# Design review: an antibody Fv against a cupin domain-containing protein

The target was a cupin domain-containing protein from Betaproteobacteria.

Target sequence (residues unprefixed): MGGPDYSPVFGGCVEGDRMMVAVMRAPAGKFADLHSHPNEQWIYILEGRLEFHIEDQVQILGPGAVIYIPAEKLHKAGALPDSDCVFFTCKDAASGLHGTKHPE

Starting Fv (heavy chain H: and light chain L:, each numbered sequentially): VH: EVKLEESGGGLVQPGGSLKLSCAASGFKFSIYSLSWVRQTPDKRLELVAATNALGLVAYYPDSVKGRFTISRDRAKNTLYLQMSSLKSEDTAMYYCTRDSPVSPYYLAYWGQGTLVTVSA VL: DIVMTQSQKFMSTSVGDRVTVTCKASQNIDSRLAWYQQKPGQSPKGLIYSASTRASGVPDRFIGSGSGTDFTLTISNVQSGDLAEYFCQQTDYPLLTFGAGTKLELK

Co-folded model of the target and the binder:
Amino acid sequence: MGGPDYSPVFGGCVEGDRMMVAVMRAPAGKFADLHSHPNEQWIYILEGRLEFHIEDQVQILGPGAVIYIPAEKLHKAGALPDSDCVFFTCKDAASGLHGTKHPE
Amino acid sequence: EVKLEESGGGLVQPGGSLKLSCAASGFKFSIYSLSWVRQTPDKRLELVAATNALGLVAYYPDSVKGRFTISRDRAKNTLYLQMSSLKSEDTAMYYCTRDSPVSPYYLAYWGQGTLVTVSA
Amino acid sequence: DIVMTQSQKFMSTSVGDRVTVTCKASQNIDSRLAWYQQKPGQSPKGLIYSASTRASGVPDRFIGSGSGTDFTLTISNVQSGDLAEYFCQQTDYPLLTFGAGTKLELK
């Protein structure tokens, strides 16, 4: 399953009745645009490091980190240039798979 | 108002060194990717150094790798480019740039540039 | 490296005309493309990002389009202030690369 046009990540996705889970790969140095979605989203990093922005906060997170993205919160993320980032993620299935780009 | 002001350019001989500075104001310095882009006399634009939002990773094209070092001083809100082993091909206008909060790698802001001339 | 190609180095035009500047990427970059305008003696200025989104303050007559590998910047109703050089840049990969530029000149 490919990601939306604001995000360069790709991977395998399994959708259950209420939850969608995926293992995703963010290519080294590629970055998602600033966006939001109605789903809460959890991310668990398996490999590499992720530069994660939520509102005005920036963190670099590596394997074993758990990231929580509240519903509707503006965020963006990208793998550091030195390696891909592989992560597990889940969202609720009822709100759909894709977020909304922030045009500004 | 976002401002980027470059300084430190000048005339240097081949093999010489020069350190460029970019004084930044009007934004939260630590949360943006910053870079140096040069424009050669034939008007071509080339990235020469970039660093990520927290300044933890730097990257360079092969043309300058090992010769140029980007760094930032968060206390002074200043970005630096240390240039060494300069060649005539390095003659260019050097711009300090900042990315977009919405669209990564889009260079939303550019300084006025500082001229570096490498000539015997 | 992603090579960005602007095949026309110069384009002649008149005030009021419509012109189209092209840019090709050496690989699929989706809509991850920016356009910059540079007037003589000035720094480059952001014009379009994400292939088609105008930067703040950019007039509606500047229209970016395309995706994948083929991109265009169309300027309708050319004004004398639009006589400048235009550069495309891929925003997909962090080692940023630019087209060689297209200079728009008055006939």

The binding verdicts rested on predicted structures and their computed interfaces, not on measurement.

Variant 1. H:P101Y replaced a CDR-H3 proline whose backbone hydrogen-bonded to target Lys76. The edit was predicted to make the Fv bind far better, and this variant became the current lead. H:Tyr101 kept that bond and packed against Leu34, His53 and Lys76. Its large ring probably covered surface that proline could not reach.

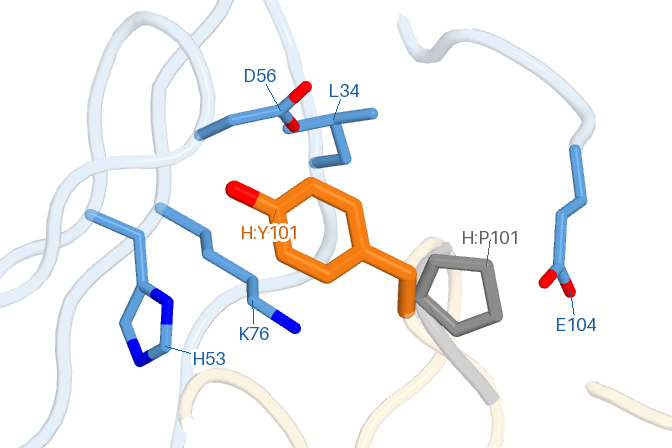
H:P101Y near target Leu34, His53 and Lys76, with the old side chain gray, the new one orange and target residues blue. These views use one predicted model apiece and draw its polar contacts as dashes; only those that persist from model to model count as bonds in the text.

Variant 2. H:I31P + H:N52K + H:Y105Q altered all three heavy-chain loops. H:Ile31 had rested against Asp56, H:Asn52 had hydrogen-bonded to Glu51, and H:Tyr105 had lain against Gly29 and Phe31, bonding to the Gly29 backbone. The prediction flagged a large affinity loss. No reliable binding arrangement emerged, and the three edits could not be judged separately.

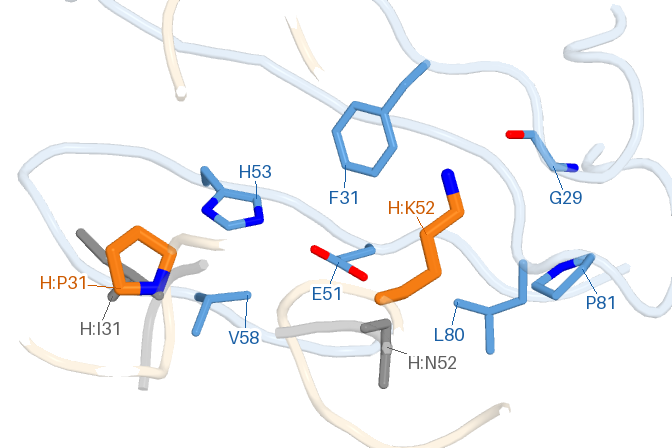
H:N52K and H:I31P, overlaid on the earlier pose, with target Glu51, His53 and Val58.

Variant 3. L:D30Y changed a CDR-L1 aspartate with no consistent target contact. The modelling suggested that this variant may well bind less tightly than the current lead. The tyrosine only grazed Lys30, and the hydrogen bond from L:Ser50 to Lys101 disappeared. Removing a negative charge near Lys30 may have cost some attraction.

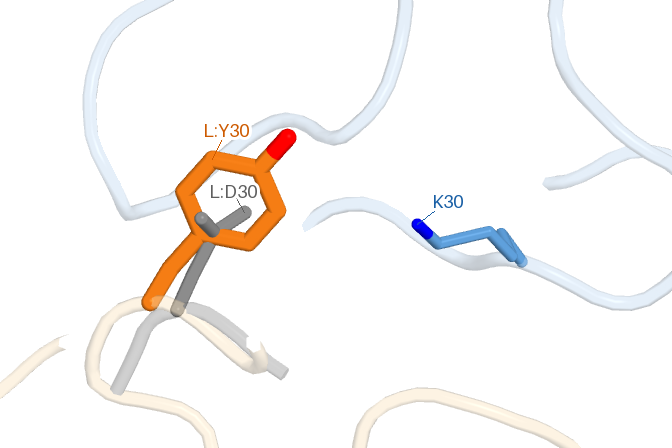
L:D30Y beside target Lys30.

Variant 4. H:L56S + L:D92A shortened a CDR-H2 leucine that brushed Ile60 and a CDR-L3 aspartate that formed a salt bridge with Lys30. With this pair included, the Fv was expected to fall far short of the current lead. Its placement on the target was uncertain. Losing the salt bridge was a plausible cause, though neither edit was tested alone.

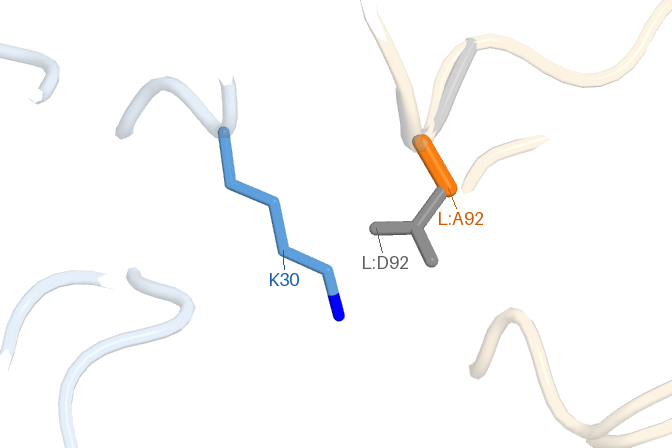
L:D92A, overlaid on the earlier pose, with target Lys30.

Variant 5. H:Y105E + L:Y49N + L:Y93A removed three tyrosines. H:Tyr105 had engaged Gly29 and Phe31, framework L:Tyr49 had skimmed Pro103 and Glu104, and CDR-L3 L:Tyr93 had leaned on Lys30. Relative to the current lead, predicted binding was far worse. H:Glu105 lost the bond to Gly29, L:Asn49 only brushed Lys101, and L:Ala93 made no lasting contact. The combined loss of aromatic packing was the likely reason.

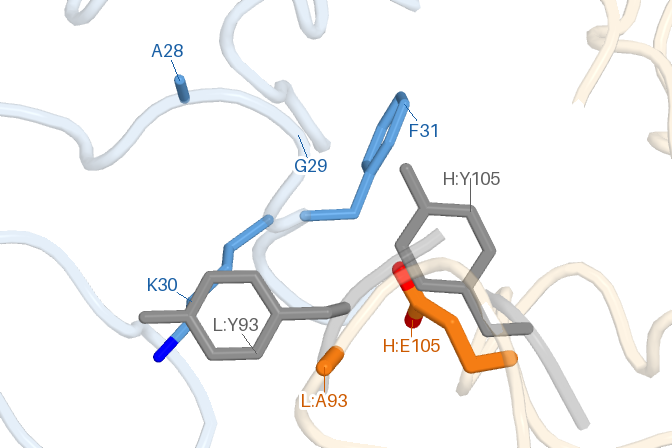
H:Y105E and L:Y93A near target Gly29, Lys30 and Phe31.

Variant 6. H:I31F + H:L56Q changed the CDR-H1 residue against Asp56 and the CDR-H2 residue just reaching Ile60. The pair was computed to make the Fv bind worse. H:Phe31 spread across Asp56, Gln57 and Val58, and H:Gln56 packed on Ile60. These broader contacts did not explain the decline.

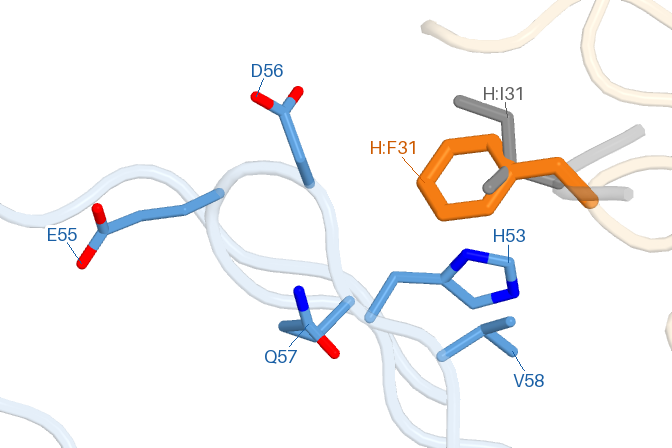
H:I31F beside target Asp56, Gln57 and Val58.

Variant 7. H:D99G + H:Y101P replaced a CDR-H3 aspartate with no regular target contact and the tyrosine against Leu34, His53 and Lys76. The prediction pointed to a large drop in affinity. The complex had no dependable pose. Giving up the ring probably hurt, but the starting Fv had a defined interface with proline there, so glycine may also have loosened the loop.

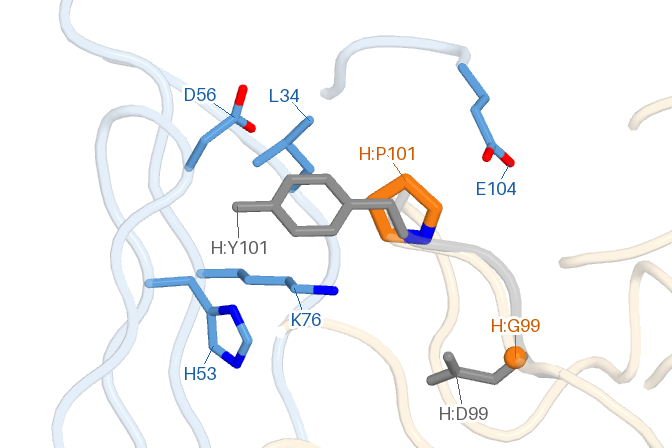
H:Y101P and H:D99G, overlaid on the earlier pose, with target Leu34, His53 and Lys76.

Variant 8. H:Y101D + H:Y105L + L:P94Q replaced the CDR-H3 tyrosines over Leu34 and Phe31, and a CDR-L3 proline touching Gly29. As modelled, this variant may well bind far less tightly than the current lead. No convincing complex formed. Losing both rings was a likely contributor, although the edits were not separated.

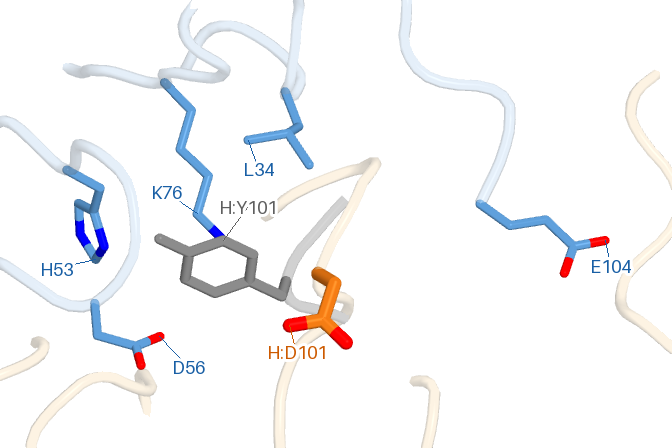
H:Y101D with target Leu34, His53 and Lys76.

Variant 9. H:A53I enlarged a CDR-H2 alanine that sat against Val58. Carrying this edit, the Fv was expected to trail the current lead by a wide margin. H:Ile53 packed on Glu51 and His53 instead, while H:Lys28 lost its bond to the Asp56 backbone and H:Leu54 left Val58. The branched side chain probably crowded the target strands and displaced its neighbours.

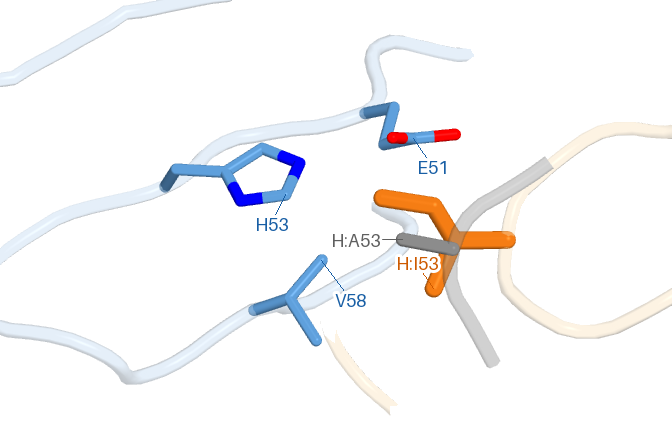
H:A53I among target Glu51, His53 and Val58.

Variant 10. H:Y59K + L:R32H changed a CDR-H2 tyrosine against Pro81 and a CDR-L1 arginine that touched Pro8 and hydrogen-bonded to the Phe31 backbone. Compared with the current lead, the modelled variant probably bound worse. H:Lys59 still reached Pro81, but L:His32 held no stable contact. Histidine may have been too short to replace arginine, though the heavy-chain edit could also have contributed.

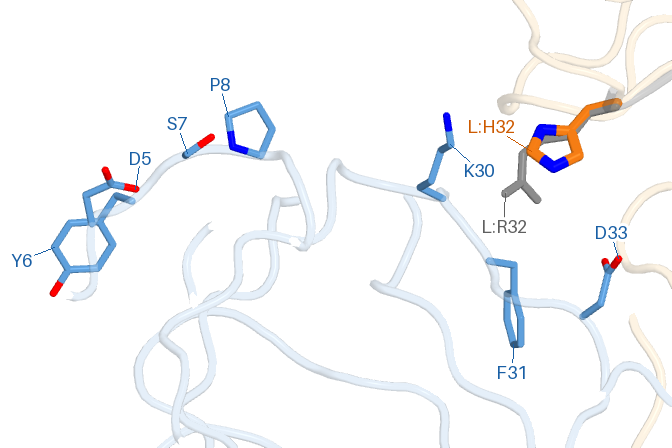
L:R32H near target Pro8, Phe31 and Asp33.

Variant 11. H:V57L + H:V102N replaced two valines. H:Val57 in CDR-H2 had touched Pro81, while H:Val102 in CDR-H3 had formed a backbone-to-backbone hydrogen bond with Leu34 and packed on Leu34, Pro103 and Glu104. The pair made little difference to predicted binding and was not kept. H:Leu57 shifted to Leu80. H:Asn102 retained the Leu34 bond and added one to the His102 backbone, perhaps offsetting its lost packing on Pro103.

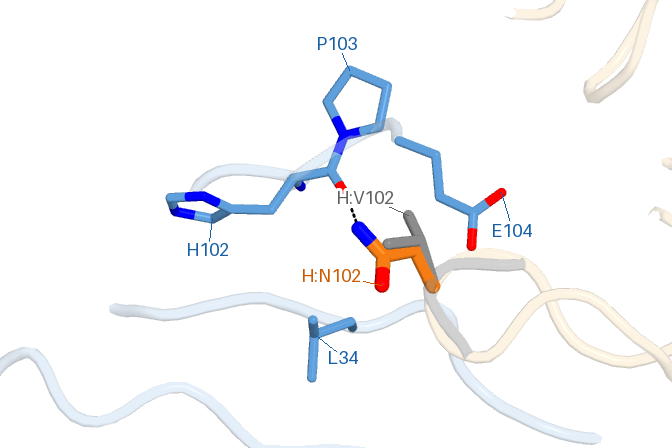
H:V102N with target Leu34, His102, Pro103 and Glu104.

Variant 12. H:V102L + L:Y93E changed the same valine beside Leu34 and the tyrosine against Lys30. A large affinity loss was flagged in the prediction. H:Leu102 kept the backbone bond and similar packing, whereas L:Glu93 scarcely reached Lys30 despite its opposite charge. This made the lost ring the likelier cause, without proving it.

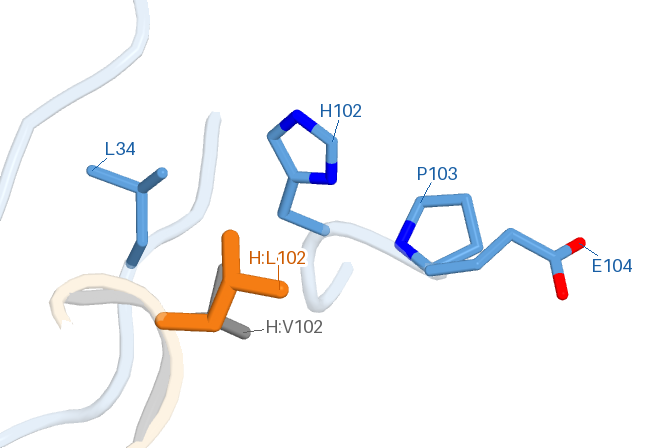
H:V102L with target Leu34, His102, Pro103 and Glu104.

Variant 13. H:N52Y + H:P104R replaced the asparagine bonded to Glu51 and a CDR-H3 proline against Phe31 and Ala32. The variant was predicted to bind about as tightly as the current lead, which stayed in place. H:Tyr52 packed on Pro81. H:Arg104 formed a salt bridge with Glu51 and a backbone bond to Asp33, but lay close to the positive Lys76. Gains and penalties may have cancelled.

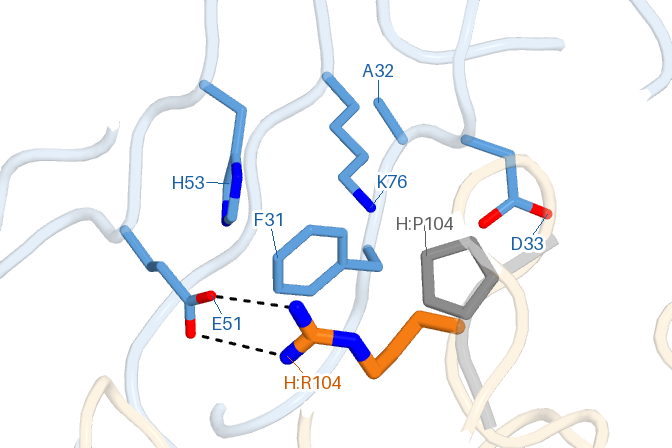
H:P104R among target Phe31, Asp33, Glu51 and Lys76.

Variant 14. H:V102Y put a ring in place of the valine contacting Leu34, Pro103 and Glu104. With it, the Fv was expected to track the current lead closely, and the edit was not retained. H:Tyr102 kept the same partners and backbone bond. H:Ser103 gained a bond to Asp33, but H:Tyr101 lost packing on His53 and Lys76, so the extra bulk apparently just redistributed contacts.

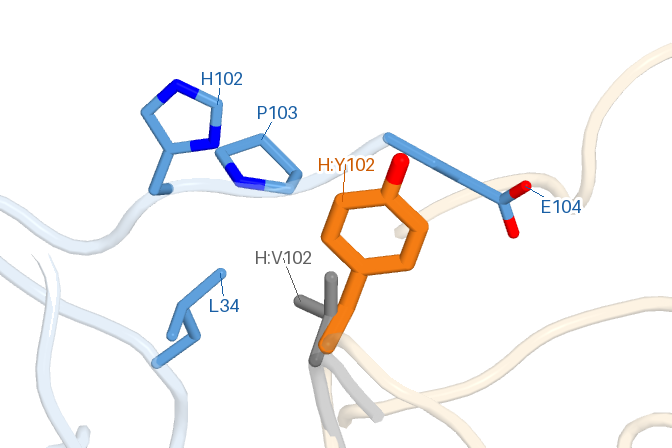
H:V102Y with target Leu34, Pro103 and Glu104.

Variant 15. H:S33H + H:L54V changed a CDR-H1 serine with no persistent target contact and a CDR-H2 leucine against Val58. Relative to the current lead, predicted binding was better, and both edits were carried forward. H:His33 hydrogen-bonded to Glu51 and touched Phe31, H:Val54 met Ile60, and the H:Ala53 backbone also bonded to Glu51. Better pairing of that carboxylate was a plausible reason, though the credit could not be divided.

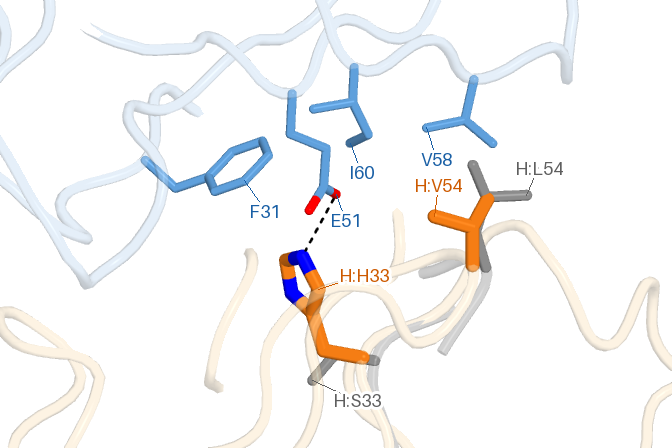
H:S33H and H:L54V with target Phe31, Glu51, Val58 and Ile60.

Variant 16. H:N52I + H:P104V + L:P94F replaced the asparagine bonded to Glu51, the proline against Phe31, and the proline touching Gly29 and Pro81. The set was computed to make the Fv bind better, and it became the current lead. H:Ile52 packed on Ile60, and H:Val104 on Phe31 and Lys76. L:Phe94 kept both partners and added a backbone bond to Gly29, plausibly because phenylalanine has the amide hydrogen that proline lacks. H:His33 still bonded to Glu51, perhaps making the asparagine dispensable. No edit was isolated.

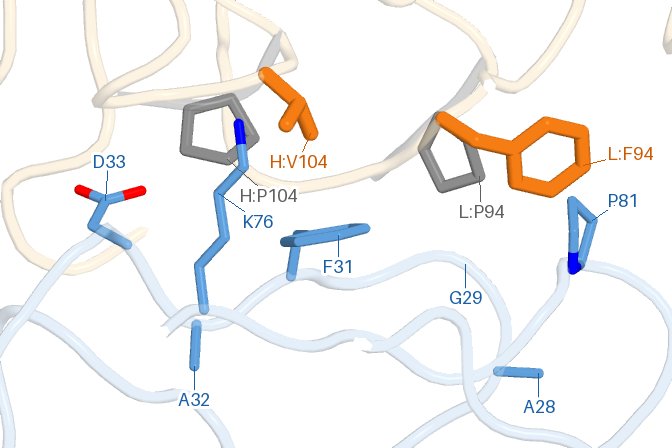
L:P94F and H:P104V with target Gly29, Phe31, Lys76 and Pro81.

Variant 16 was the best design overall, with a confidently modelled interface and far better predicted binding than the start. It carried H:S33H + H:N52I + H:L54V + H:P101Y + H:P104V + L:P94F.

Final Fv: VH: EVKLEESGGGLVQPGGSLKLSCAASGFKFSIYHLSWVRQTPDKRLELVAATIAVGLVAYYPDSVKGRFTISRDRAKNTLYLQMSSLKSEDTAMYYCTRDSYVSVYYLAYWGQGTLVTVSA VL: DIVMTQSQKFMSTSVGDRVTVTCKASQNIDSRLAWYQQKPGQSPKGLIYSASTRASGVPDRFIGSGSGTDFTLTISNVQSGDLAEYFCQQTDYFLLTFGAGTKLELK

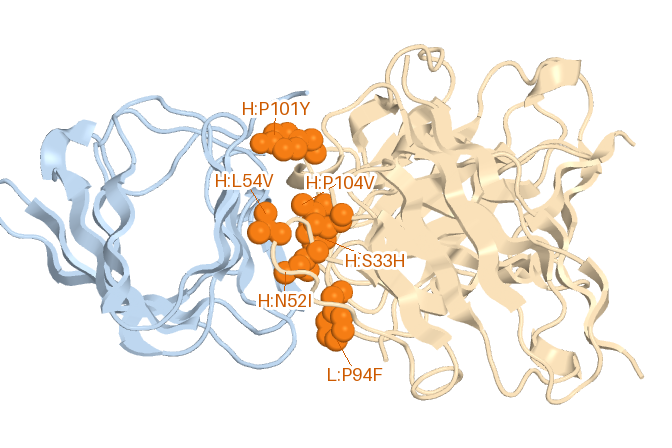
The final complex, with the target pale blue, the binder pale orange and side chains that differ from the start as orange spheres.

The predictions favored an interface built around CDR-H3. The clearest gain came from tyrosine at H:101, against target Leu34 and Lys76. The neighbouring H:102 kept its backbone bond to Leu34 with every side chain tried, and tyrosine there offered no advantage over valine. On the target's Gly29–Phe31 stretch, the favored design kept H:Tyr105, L:Tyr93 and the salt bridge from L:Asp92 to Lys30, with L:Arg32 reaching Ser7 and Pro8. Evidence for these came only from combined edits.

Also favored, as groups, were a hydrogen-bonding histidine at H:33 for Glu51, aliphatic residues at H:52 and H:54 for Ile60 and Val58, valine at H:104 against Phe31, and phenylalanine at L:94 over Gly29 and Pro81. The predictions argued against enlarging H:Ala53 to isoleucine, swapping L:Asp30 for tyrosine, and combinations that stripped out the interface tyrosines or the Lys30 salt bridge.